Researcher: The target is an AsnC/Lrp ligand binding domain-containing transcription regulator from Actinomycetota.

Target sequence: MLTAFVLISADVHSIPETAQAVADIDGVTEVYSCAGDVDVIAKIRVRDHDAIAEVVTNRINRLQGVTHTTTHIAFRSYASKETEAGFSVGE

Starting minibinder: SRFKRALRREKELIEFFQERIPSDEWQINLTIIDYKDGSPPEIEYEFYIKEKHRKILEEAIEKVLLN

Folding the sequences together gives this model.
Amino acid sequence: MLTAFVLISADVHSIPETAQAVADIDGVTEVYSCAGDVDVIAKIRVRDHDAIAEVVTNRINRLQGVTHTTTHIAFRSYASKETEAGFSVGE
Amino acid sequence: SRFKRALRREKELIEFFQERIPSDEWQINLTIIDYKDGSPPEIEYEFYIKEKHRKILEEAIEKVLLN
Repeated sequence: MLTAFVLISADVHSIPETAQAVADIDGVTEVYSCAGDVDVIAKIRVRDHDAIAEVVTNRINRLQGVTHTTTHIAFRSYASKETEAGFSVGE
Repeated sequence: SRFKRALRREKELIEFFQERIPSDEWQINLTIIDYKDGSPPEIEYEFYIKEKHRKILEEAIEKVLLN
């Protein structure tokens, strides 16, 4: 499984519609509208790099309200070390 | 497409480093800025790698990104 984050700039009048359309795309797990320079952030979880390209170039970029995207490919995930120490509980 | 080529090149860089460097001693960040107006996409690779592997990094850039 690969994770990517897509930062989406959209026409201001279509941000809610754009965010919802992005959320409906297969492979998109979370979508947030944001204050600041970036309008919408989408988290993508797919099986390989070809699937990332499919979601971004053929689905997200084809939405009417989208003006440009910035895609960050996640390299590594980190979790709280408290969750990793679970086996020490109960001894 | 240029987006797809950038992703393929990142995969090749990952494979190059995986074969030569311990997994906790390097990282690649790929950023792709894609414009709907037909402008060429902007593609940026950032490398975080321990200094002792500088020659391996230079070889990877030459082999994958410049050719």

Modeller: All structures and binding effects here are computed predictions, not measurements.

Researcher: The first step is F3L/E10I, in the binder's first helix. F3 rests against target I52, A53, V56, T57 and T71, while E10 only grazes target I73. What happens?

Modeller: Predicted affinity falls, so the starting design remains the running best. The variant has no reliable pose. Leucine may fill the largely nonpolar patch less well than a phenyl ring, but either mutation could be responsible.

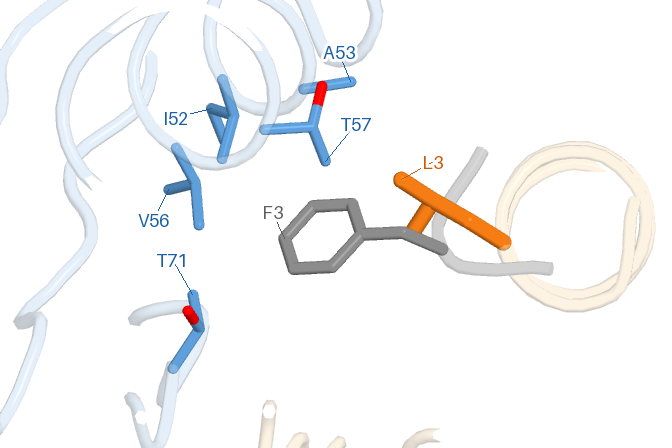
F3L overlaid on the earlier pose, with the old side chain gray, the new one orange, and target I52, A53, V56, T57 and T71 blue. These views use one predicted model apiece and draw its polar contacts as dashes; the text goes by what most predictions agree on, which may be fewer bonds.

Researcher: What about I33L/D34H, in the binder's first strand? I33 touches target T70, while D34 hydrogen-bonds to target N61 and pairs with the T69 backbone.

Modeller: The pair is predicted to diminish binding and is dropped. Its contacts are uncertain. Histidine might not reproduce aspartate's bond to N61, though its effect cannot be separated from that of I33L.

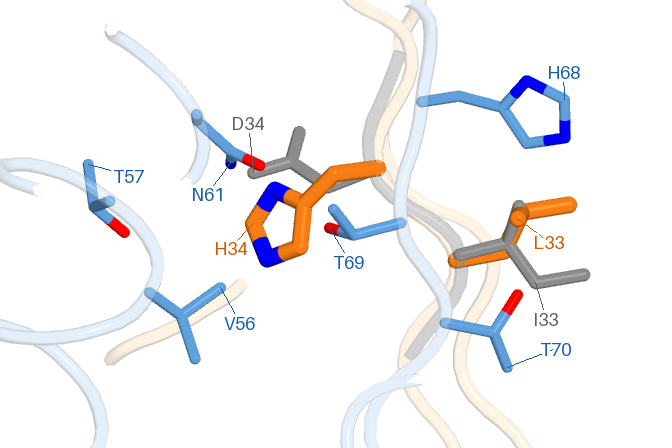
I33L/D34H with target N61, T69 and T70.

Researcher: Binder L7, on the helix, lies against target H49, I52 and I73. How does L7F fare?

Modeller: Predicted affinity is lower, and leucine stays. No dependable binding arrangement emerges, perhaps because a rigid ring is too bulky for the space leucine occupies.

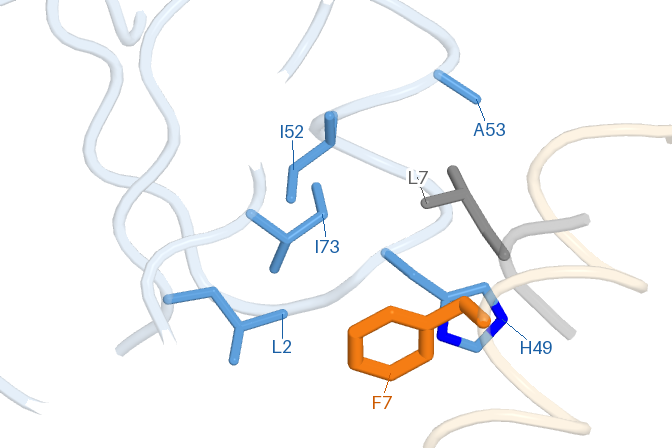
L7F with target H49, I52 and I73.

Researcher: Q27Y changes a binder strand residue that leans on target F75. What does a ring do there?

Modeller: It is expected to reduce affinity, so glutamine is kept. Aromatic rings can stack, but there is no trustworthy pose to show that here, and the cause of the loss is unclear.

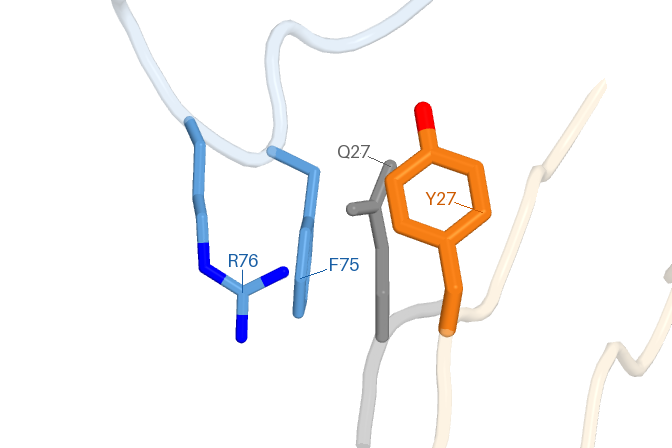
Q27Y with target F75 and R76.

Researcher: Next is L30Y/K36T. Binder L30 touches target I73 and pairs with its backbone. K36, in a binder loop, does likewise with target T67 and also hydrogen-bonds to the L63 and Q64 backbones.

Modeller: Predicted affinity is about the same, and neither mutation is kept. Y30 only brushes target T71, H72 and I73. T36 sits against target N61, V66 and T67, bonding to the backbones of the latter two. A loss at one position may offset a gain at the other.

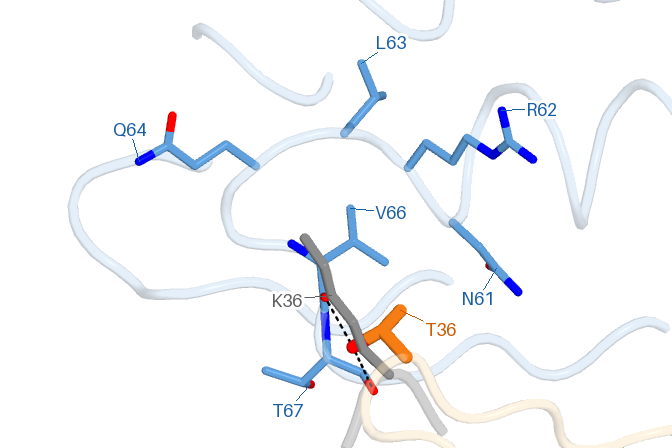
K36T with target N61, L63, Q64, V66 and T67.

Researcher: Binder K11, on the helix, has no consistent target contact. Does reversing its charge with K11E matter?

Modeller: Predicted binding hardly moves, so lysine stays. E11 skims target H49, and binder K4 gains contact with target A53. Position 11 is probably too peripheral for its charge to count.

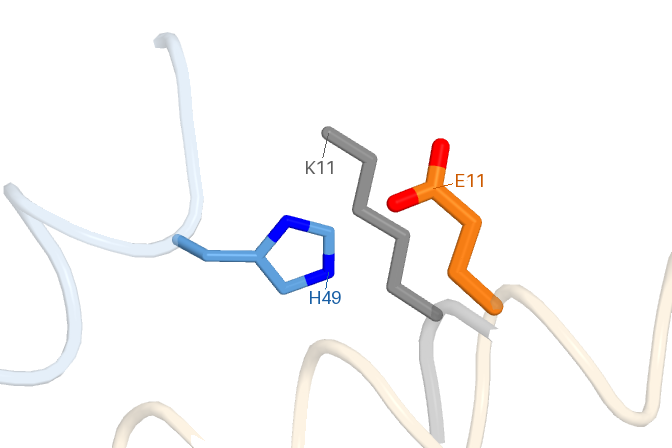
K11E with target H49.

Researcher: And F3Y/K36I? That alters the ring lying on the target patch around I52 and V56, and the lysine bonded to the target's L63 and Q64 backbones.

Modeller: Together they are predicted to diminish binding, and both are discarded. The binder cannot be placed with confidence. Burying a hydroxyl among nonpolar side chains could be costly, but this step does not isolate F3Y.

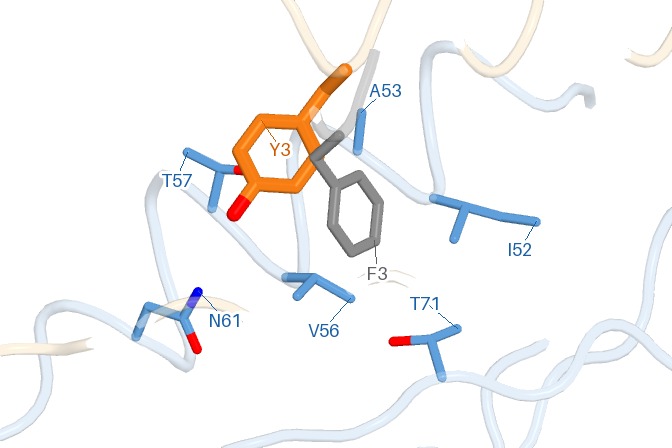
F3Y with target I52, A53, V56, T57 and T71.

Researcher: E10G removes the binder side chain that just reaches target I73. What follows?

Modeller: Predicted affinity falls, and the starting design is still the running best. No reliable contacts are available. Glycine offers nothing to pack with and tends to destabilize helices, either of which could explain the loss.

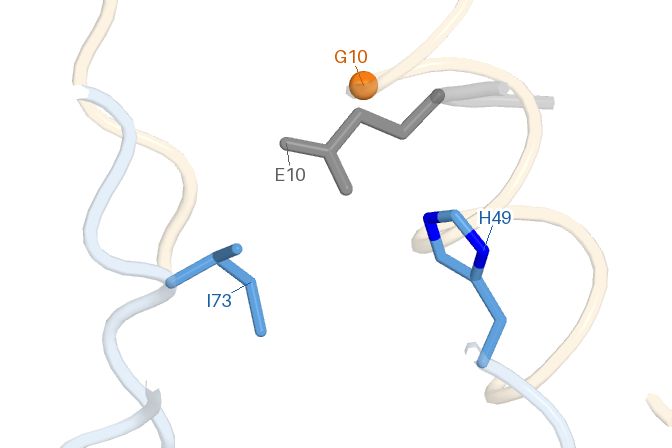
E10G with target H49 and I73.

Researcher: How about E10Y, replacing that same glutamate at the edge of target I73?

Modeller: This mutation is predicted to boost binding and joins the running best. Y10 settles against I73. A broad ring probably covers that hydrophobic side chain better than a charged carboxylate does.

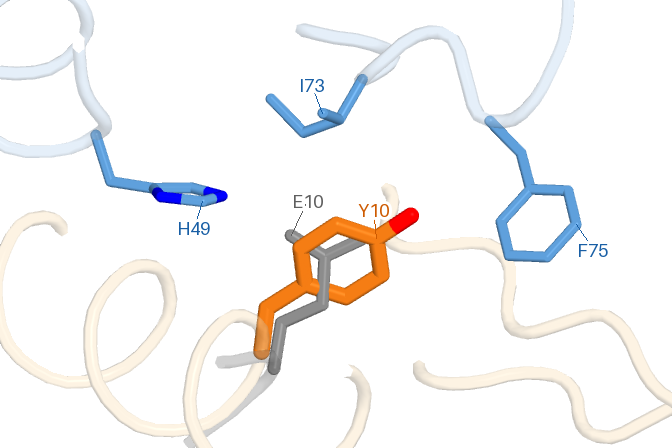
E10Y with target H49, I73 and F75.

Researcher: With Y10 in place, binder K11 now touches target H49. What does K11D do?

Modeller: Predicted affinity is essentially unchanged, and K11 remains. Aspartate touches H49 too. Taken with K11E, this suggests little preference for either charge here.

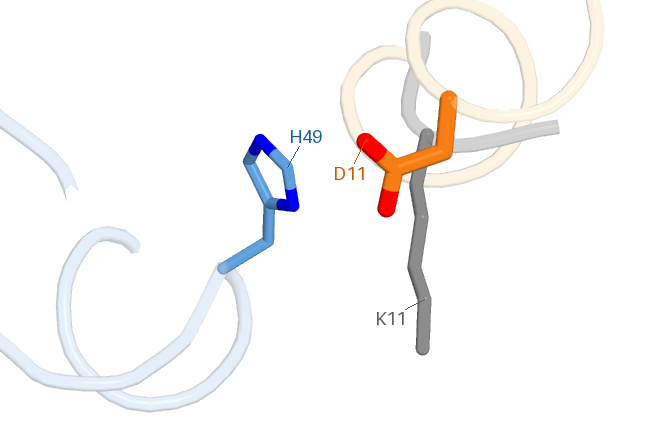
K11D with target H49.

Researcher: K36L replaces the binder lysine that contacts target T67 and bonds to the backbones of L63, Q64 and T67. What is the result?

Modeller: Predicted affinity rises, making E10Y/K36L the running best. Those hydrogen bonds are gone, but L36 nestles against target N61, V66, T67 and H68. Nonpolar packing may be worth more here than bonds from a flexible lysine that must shed water to make them.

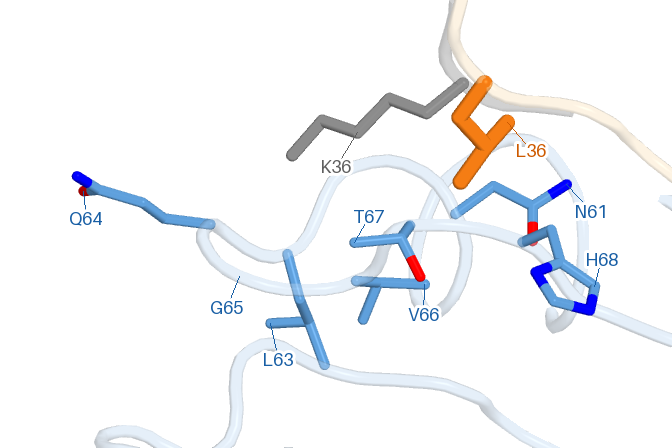
K36L with target N61, V66, T67 and H68.

Researcher: Binder L7 now contacts target H49, I52, A53 and I73. What comes of L7K?

Modeller: Predicted affinity is far lower, so leucine is retained. The variant finds no convincing pose. The likely problem is a charge placed among mostly hydrophobic neighbours. Since phenylalanine also loses ground, both shape and nonpolar character seem to matter.

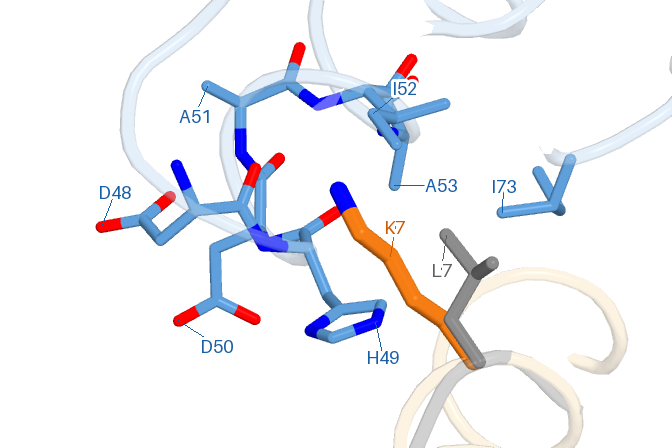
L7K overlaid on the earlier pose, with target H49, I52, A53 and I73.

Researcher: Y10F/L36K takes the hydroxyl off the ring touching target I73, and restores lysine where leucine meets target N61, V66, T67 and H68. How does it compare?

Modeller: It is expected to reduce affinity sharply and is set aside, with no dependable pose. Undoing K36L plausibly contributes, so this step cannot establish whether the tyrosine hydroxyl matters.

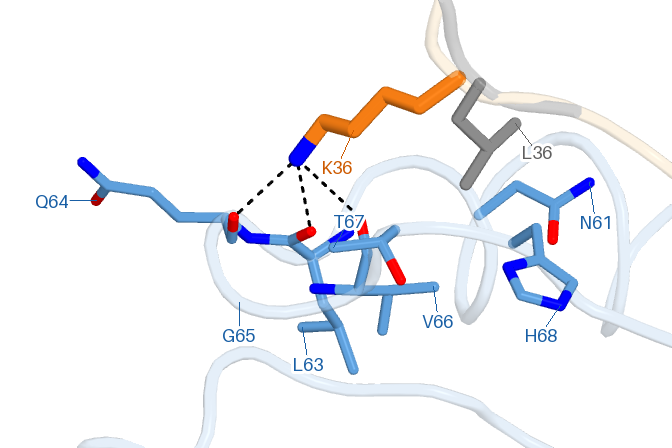
L36K with target N61, V66, T67 and H68.

Researcher: Binder Q27 still rests on target F75. What about Q27I?

Modeller: Predicted binding holds level, and glutamine stays. Isoleucine keeps the F75 contact. The position seems to accept a polar or nonpolar side chain of moderate size, though not the larger tyrosine.

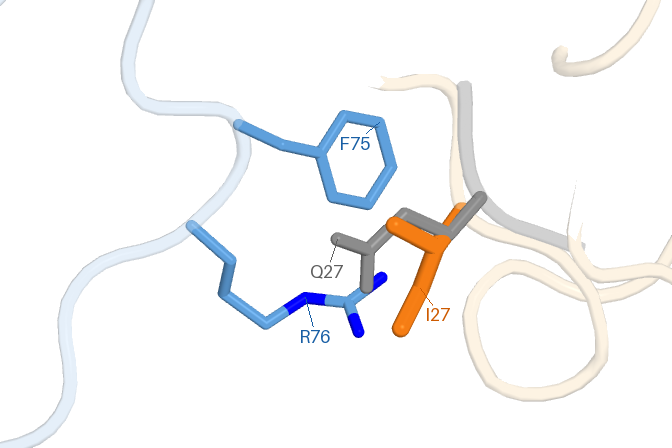
Q27I with target F75 and R76.

Researcher: I28V/I32N changes two binder strand residues. I28 makes only glancing contact with target F75, and I32 pairs with the backbone of target T71. What is the effect?

Modeller: The pair is expected to enhance affinity, and both enter the running best. V28 and N32 make the same contacts as before, so these do not explain the gain. Elsewhere, binder K4 gains contact with target D50 and a salt bridge to E54, and binder R8 forms a salt bridge to D50. Binder F3 loses target T57, and binder I33 loses target T70. A small repositioning may favor the charge pairs, but neither mutation can be credited alone.

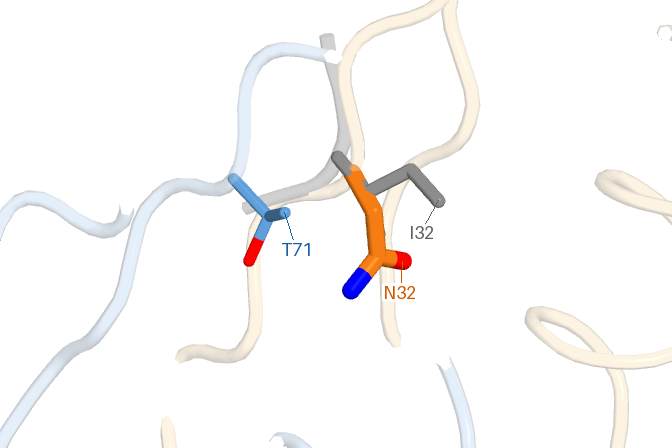
I32N with target T71.

Researcher: Consider L7A/L36M. The first leucine lies against target H49, I52, A53 and I73, the second against target N61, V66, T67 and H68.

Modeller: Predicted affinity falls steeply, and both leucines stay. The new contacts cannot be assigned reliably. Alanine probably leaves a gap at an already sensitive position, although methionine may share the blame.

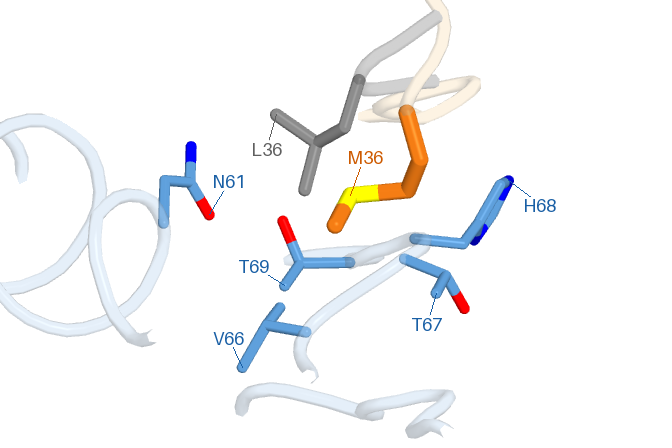
L36M overlaid on the earlier pose, with target N61, V66, T67 and H68.

Researcher: Binder D34 now touches target N61, hydrogen-bonds to N61 and T69, and pairs with the T69 backbone. How does D34S do?

Modeller: It is predicted to diminish binding, so aspartate remains. S34 keeps only the backbone pairing. Binder I33 regains target T70 and binder L36 pairs with the target T67 backbone, but the K4 and R8 salt bridges disappear, as does a contact between binder Y10 and target H49. Serine is probably too short to replace aspartate's bonds, which may also help position the helix.

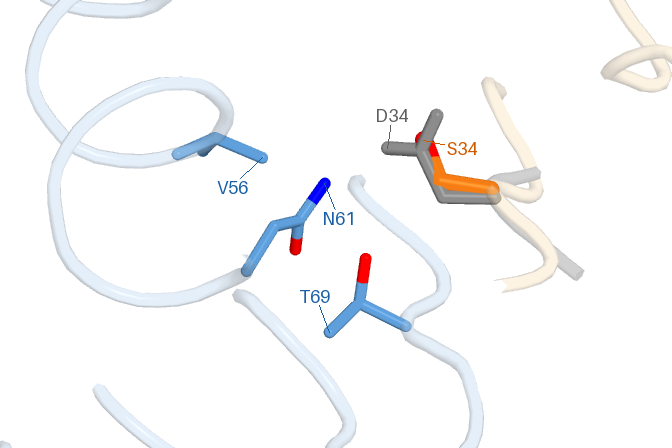
D34S with target V56, N61 and T69.

Researcher: Which design is best overall?

Modeller: The one carrying E10Y/I28V/I32N/K36L. Its predicted affinity is far higher than that of the starting design, and its interface is modelled with confidence.

Final sequence: SRFKRALRRYKELIEFFQERIPSDEWQVNLTNIDYLDGSPPEIEYEFYIKEKHRKILEEAIEKVLLN

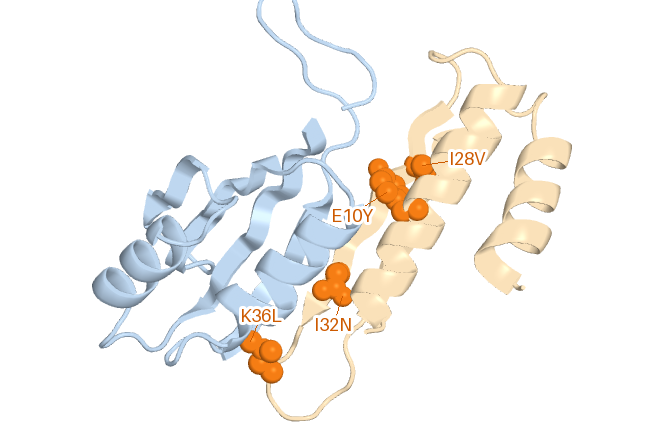
The final complex, with the target pale blue, the binder pale orange, and side chains that differ from the start as orange spheres.

Researcher: What does this target want from a binder?

Modeller: The predictions favor a helix that covers the target's hydrophobic surface around I52, A53, V56 and I73, using phenylalanine at binder position 3, leucine at 7 and tyrosine at 10. Beside them, positive side chains at 4 and 8 meet target E54 and D50.

They also favor a strand whose backbone at positions 30, 32 and 34 pairs with target I73, T71 and T69. Aspartate at 34 adds bonds to target N61 and T69, and leucine at 36 supplies packing in the following loop. V28 and N32 are supported only as a pair. Binder S23, W26, T31 and Y35 contact target R76, F75, H72 and H68 respectively, but their preferences are untested.

Position 11 tolerates either charge, and 27 accepts glutamine or isoleucine. The predictions argue against lysine or phenylalanine at 7, glycine at 10, tyrosine at 27 and serine at 34. Replacing F3 also looks risky, though that evidence comes only from paired mutations.